An arginine in a loop, next to an exposed strand edge, marks the site considered here on elongation factor Tu from Bacteroidota, the protein that delivers aminoacyl-tRNA to the ribosome.

The target sequence: MNNSELILVKARLKMRTSNDGGRKTGFLSGLRPNHVFEYYDDGFLRTYIGDIQFEGQELIMPGEEKEVLVRFLDHPSIHVYLQIGRKWWIHEGARCTGEAEILEIKLPTTITKK

The starting minibinder, 71 residues long: MKAKKYDLKGGKSVIVFKTKDGNIGFAFYDAKEDTSWSIEVPMSEEDADRVYENPSLISEFLDLKDELKFQ

Co-folded model of the target and the binder:
Amino acid sequence: MNNSELILVKARLKMRTSNDGGRKTGFLSGLRPNHVFEYYDDGFLRTYIGDIQFEGQELIMPGEEKEVLVRFLDHPSIHVYLQIGRKWWIHEGARCTGEAEILEIKLPTTITKK
Amino acid sequence: MKAKKYDLKGGKSVIVFKTKDGNIGFAFYDAKEDTSWSIEVPMSEEDADRVYENPSLISEFLDLKDELKFQ
Repeated sequence: MNNSELILVKARLKMRTSNDGGRKTGFLSGLRPNHVFEYYDDGFLRTYIGDIQFEGQELIMPGEEKEVLVRFLDHPSIHVYLQIGRKWWIHEGARCTGEAEILEIKLPTTITKK
Repeated sequence: MKAKKYDLKGGKSVIVFKTKDGNIGFAFYDAKEDTSWSIEVPMSEEDADRVYENPSLISEFLDLKDELKFQ
């Protein structure tokens, strides 16, 4: 997969502190957590696919707030959420470890088939 | 609905299934803690079919490696 086939979202990411249930460790660029835009009554976490990209070799630590790029796999159902200012939640399994807010959106330049 | 159950290490299990929308689902159960959680992952029907036939392929899409330690 390359960037021309992905939805590119610049986001403000805010990781929960370890004491608030967040990660115990930092993470490197490329993490693919569960991206959750909406919680449903059926108990399922609807999880969108995307990696969190940022410059450098440093970790994003629990409790930090950073601007990142999230490269989402294009799927028809995500498009309803693609609005500047829309917030979503970061999960690792059942645990919410952070939140993010959409700052900029770049839709794919190459059509991805369903 | 198609579904397969797998035993995982540590007294855990997972049901892998295709949803009616053509997505892939995982329902995890931990017998030691008596806890469960489930996800539905929107992806192309082709990718969902591939993951259904070989669930370890989900690691190409999501970081679930700690959850999918098959026996």

All structures and outcomes here are computed, and none has been confirmed by experiment. Each round alters the template, meaning the best design so far, and every change is made in the binder.

## Round 1

Does L62V favour or disfavour complex formation? It is predicted to disfavour it, so the template stays. In a binder loop, L62 rests against target I49, and valine does too. Elsewhere some contacts form, while binder F17 and S38 leave target F44. The shorter, branched side chain may shift how the binder sits.

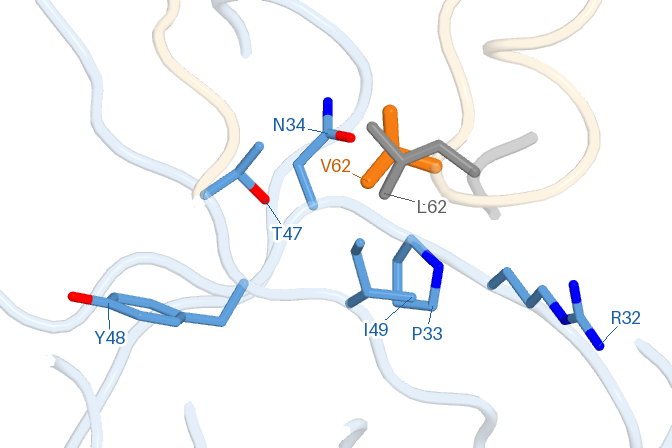
L62V, with the old side chain in gray, the new one in orange, and target residues including R32, N34 and I49 in blue. Throughout, dashed lines are the polar contacts of just the one model drawn; the text counts only contacts that most of the models share.

## Round 2

Should we worry about making P42S and M43T together? Yes, binding is predicted to worsen greatly, and both are dropped. In the binder loop after strand 4, P42 lies against target R46, Y48 and H75, and M43 against target I49. The variant cannot be placed reliably. Small polar side chains may cover this patch poorly, but neither change can be blamed alone.

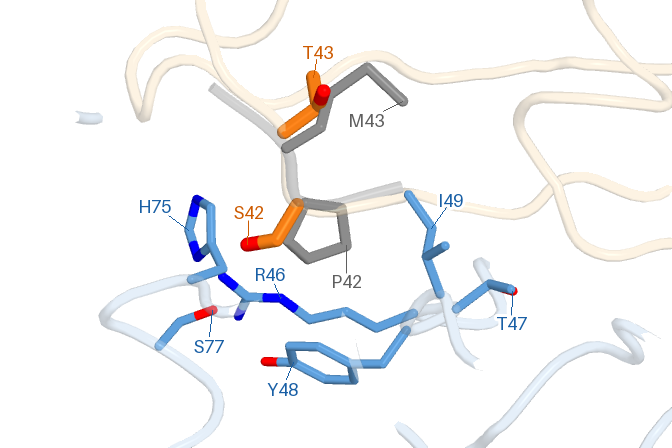
P42S and M43T laid onto the earlier pose, near target R46, Y48, I49 and H75.

## Round 3

Is M43E an improvement or a regression on the template? It is a large predicted regression and is discarded. Methionine covers target I49, whereas glutamate leaves the binder with no dependable placement. A charge probably suits this hydrophobic spot badly.

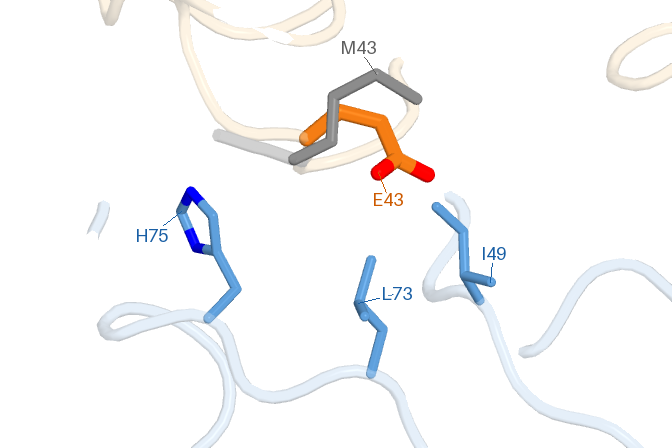
M43E laid onto the earlier pose, with target I49, L73 and H75.

## Round 4

Could E60L give the binder a tighter hold? Yes, the modelled hold is tighter, and this becomes the template. In binder helix 2, E60 makes a backbone hydrogen bond to target R32, while leucine only grazes that residue. These contacts do not explain the gain.

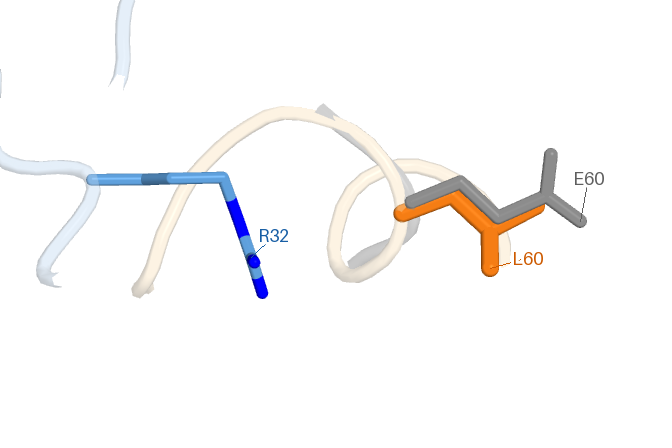
E60L beside target R32.

## Round 5

Is the complex favoured or disfavoured by E40K? It is strongly disfavoured in the prediction, so E40 stays. On strand 4, E40 pairs its backbone with target L45 and T47 and forms a salt bridge with target R46. With lysine, no trustworthy arrangement emerges, plausibly because attraction to the arginine turns into repulsion.

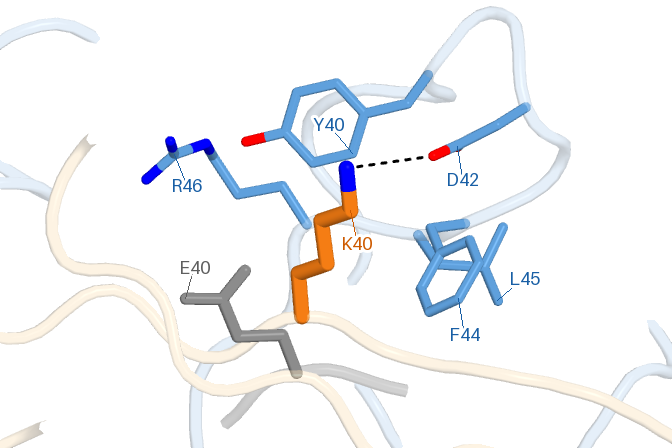
E40K with nearby target residues, including F44, L45 and R46.

## Round 6

Is F61Y any cause for concern? No, predicted binding is about the same, and the template is unchanged. From helix 2, F61 meets target I49 and L73, while tyrosine keeps only I49. Retaining an aromatic ring appears to be enough.

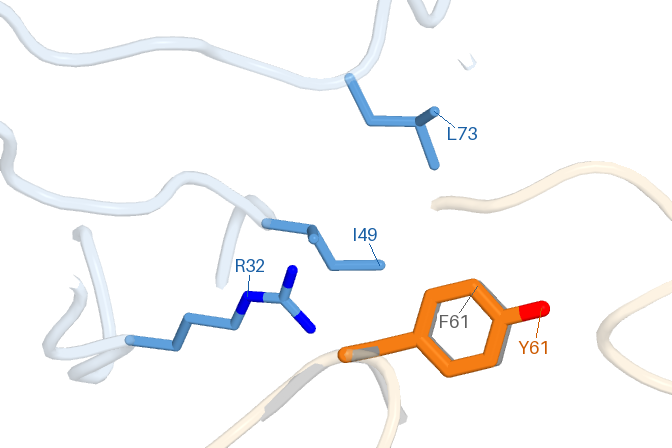
F61Y with target R32, I49 and L73.

## Round 7

Is L62D a step forward or back? It is a long step back in computed binding and is set aside. In this template, L62 sits against target T47 and I49. Aspartate gives these up for a backbone hydrogen bond with target R32, and binder F61 loses target L73. The new bond probably cannot repay the lost packing and the cost of bringing a charge into the interface.

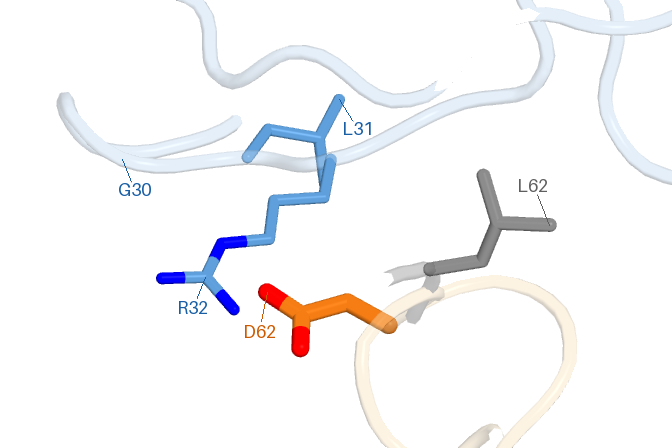
L62D, with the old binder laid onto the new pose, near target G30, L31 and R32.

## Round 8

Might F61S tighten the binder's grip? No, the predicted grip is far looser, so F61 remains. Serine still reaches target I49 but loses target L73, and binder M43 also comes away from I49. The large ring likely holds together a hydrophobic cluster that serine cannot fill.

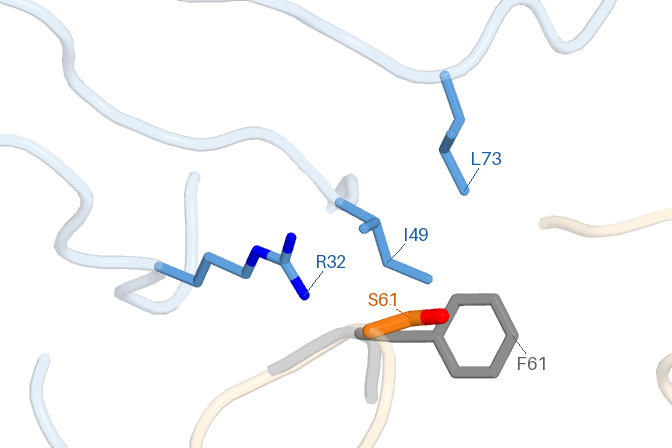
F61S with target R32, I49 and L73.

## Round 9

Do S44D and F61Y together favour or disfavour the complex? They are predicted to disfavour it heavily, and neither is kept. In the template, loop residue S44 brushes target H75, and F61 meets target I49 and L73. The variant has no reliable placement. Because F61Y alone is neutral, suspicion falls on the aspartate or on the combination, though the faint contact of S44 does not reveal why.

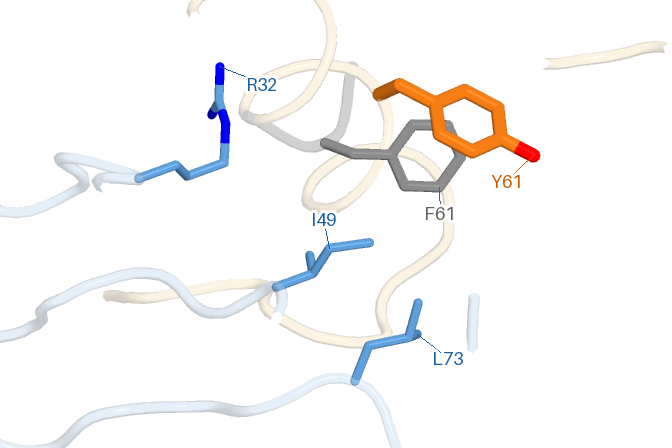
F61Y, with the variant laid onto the earlier pose, near target R32, I49 and L73.

## Round 10

Should W37Q worry us? Yes, binding is expected to be much weaker, and the template stands. On strand 4, W37 lies over target G93 and A94. Glutamine still touches both and adds hydrogen bonds to their backbone. These small residues leave a flat surface, which a broad ring presumably covers better than a flexible amide.

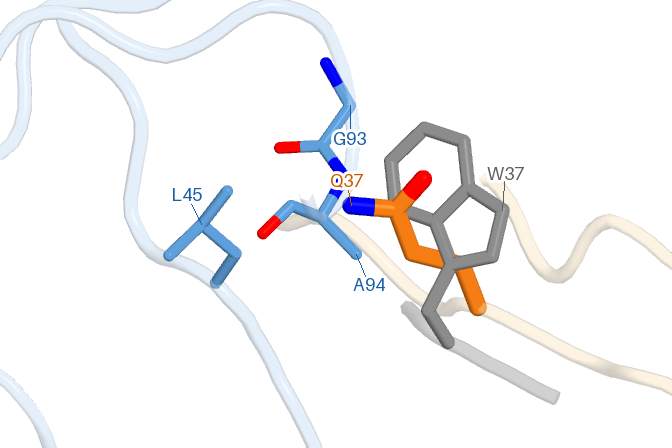
W37Q with target L45, G93 and A94.

## Round 11

Does W37N improve on the template or fall behind it? It falls far behind in the prediction and is dropped. With asparagine replacing the ring over target G93 and A94, the binder's position becomes uncertain. This again suggests that an amide cannot stand in for tryptophan's surface.

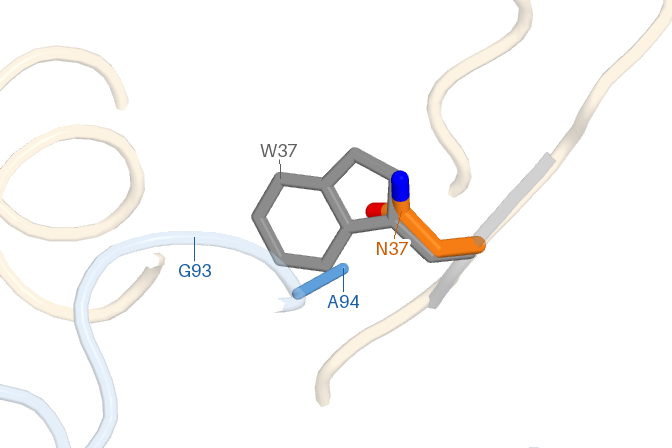
W37N laid onto the earlier pose, with target G93 and A94.

## Round 12

Could E40S strengthen the hold on the target? No, the computed hold is much looser, so glutamate stays. Serine preserves the backbone pairing with target L45 and T47 and touches target F44, but forfeits the salt bridge to target R46. Binder D63 also loses contacts with target R32 and approaches the like charge of target E92. Both effects may contribute.

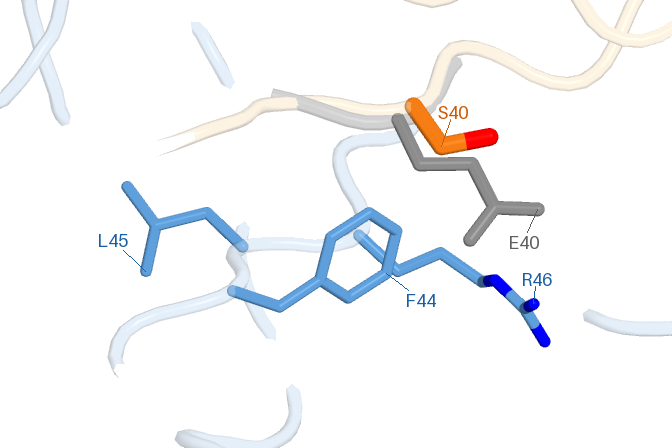
E40S with target F44, L45 and R46.

## Round 13

Is complex formation helped or hindered by E67L? It is predicted to be hindered, and the change is left out. Loop residue E67 only skims target E92 and G93, and leucine skims G93 alone. Such light contacts offer no clear explanation.

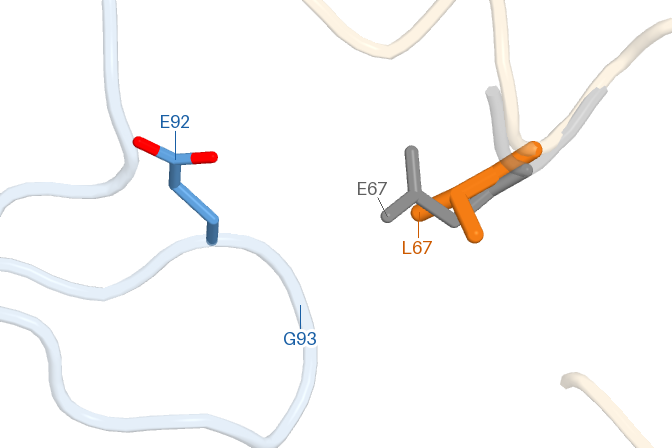
E67L with target E92 and G93.

## Round 14

Is there reason to be wary of F61M with E67K? Yes, modelled binding drops sharply, and both are discarded. The pair replaces the ring against target I49 and L73 and reverses a charge near target E92 and G93, and no convincing complex results. Losing the ring would fit the F61S result, but the two effects cannot be separated.

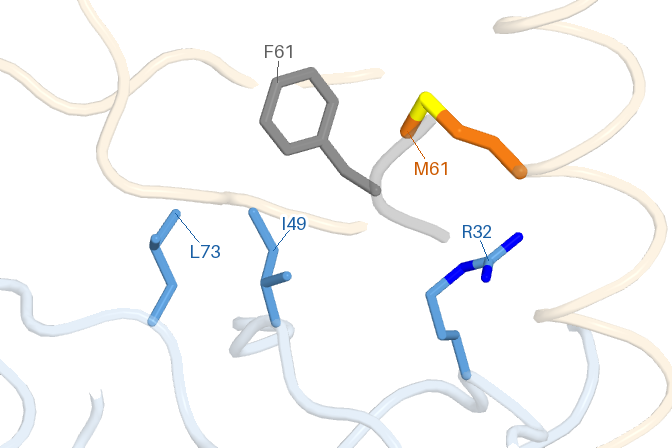
F61M, with the variant laid onto the earlier pose, near target R32, I49 and L73.

## Round 15

Are S38G and P42V together an improvement or a regression? They are a predicted improvement, and both enter the template. On strand 4, glycine keeps serine's backbone pairing with target L45 but loses target F44, which binder A27 now touches. Valine keeps proline's contacts with target R46, Y48 and H75 and adds a backbone hydrogen bond with target T47.

Valine has the backbone NH that proline lacks, so longer strand pairing is a plausible cause, although neither change is tested alone. The gain comes even as binder E40 loses its salt bridge and binder L62 moves from target I49 to target N34.

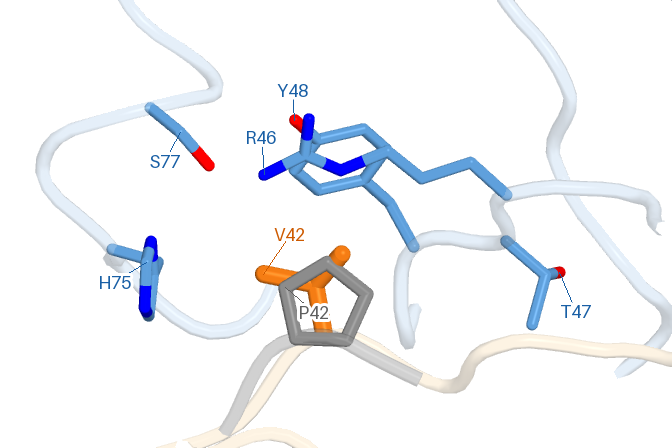
P42V with target R46, T47, Y48, H75 and S77.

## Round 16

Could F17Y with M43V give a firmer hold? No, the predicted hold is looser, and neither is carried forward. On strand 2, tyrosine meets target F44 just as phenylalanine does. Valine retains methionine's contact with target I49 and its backbone hydrogen bond to target H75. With the partners unchanged, the contacts identify neither the cause nor the change responsible.

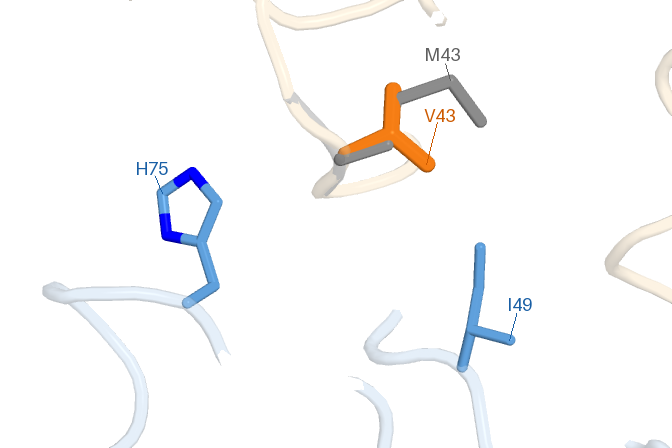
M43V with target I49 and H75.

## Round 17

Does L62T favour or disfavour the complex? It is predicted to favour it, and it joins the template. Leucine now simply leans on target N34, whereas threonine hydrogen bonds to N34 and to the backbone of target R32 and P33. Binder W37 gains target L45, and binder I39 trades L45 for target N34 and T47.

A neutral hydroxyl seems to suit this polar loop, offering bonds that valine's side chain cannot make, without aspartate's charge. Those two residues are tested on earlier templates, however, so the comparison is imperfect.

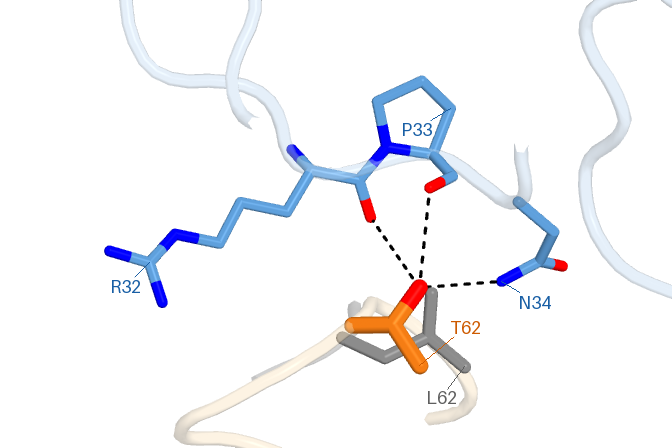
L62T with target R32, P33 and N34.

## Round 18

Need we worry about G38I? No, it is predicted to leave binding much as it is, and the template keeps glycine. Isoleucine maintains the backbone pairing with target L45 and reaches target F44, while binder F17 loses F44. One contact may simply substitute for the other.

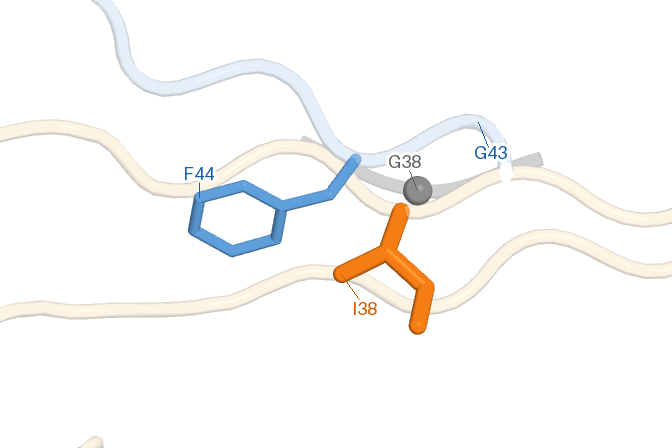
G38I with target G43 and F44.

## The resulting design

The best design is the template from round 17, carrying S38G, P42V, E60L and L62T. Its predicted binding is far better than that of the start, and its interface is modelled with confidence.

Its sequence: MKAKKYDLKGGKSVIVFKTKDGNIGFAFYDAKEDTSWGIEVVMSEEDADRVYENPSLISLFTDLKDELKFQ

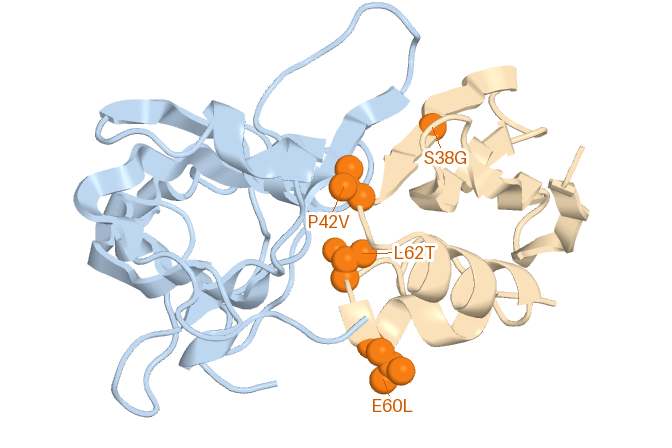
The whole final complex, with the target pale blue, the binder pale orange and the side chains that differ from the start as orange spheres.

## What this target wants

The predictions favour a binder strand that pairs with target L45 and T47 through the backbone of binder positions 38, 40 and 42. Position 38 accepts glycine or isoleucine. Valine at 42 supplies both a backbone NH and a nonpolar surface for target R46, Y48 and H75. Glutamate is preferred at 40, beside target R46, although its salt bridge is not present in every favoured design.

Around that strand, the predictions favour tryptophan at binder position 37 over target G93 and A94, with methionine at 43 and an aromatic ring at 61 against target I49. Near target R32 and N34, they favour leucine at binder position 60 and, in the final setting, threonine at 62.

The changes to avoid, on the same computed evidence, are amides at binder position 37, lysine or serine at 40, serine at 61, and acids at 43, 62 and probably 44. Binder E67 is also best left in place, though it hardly meets the target.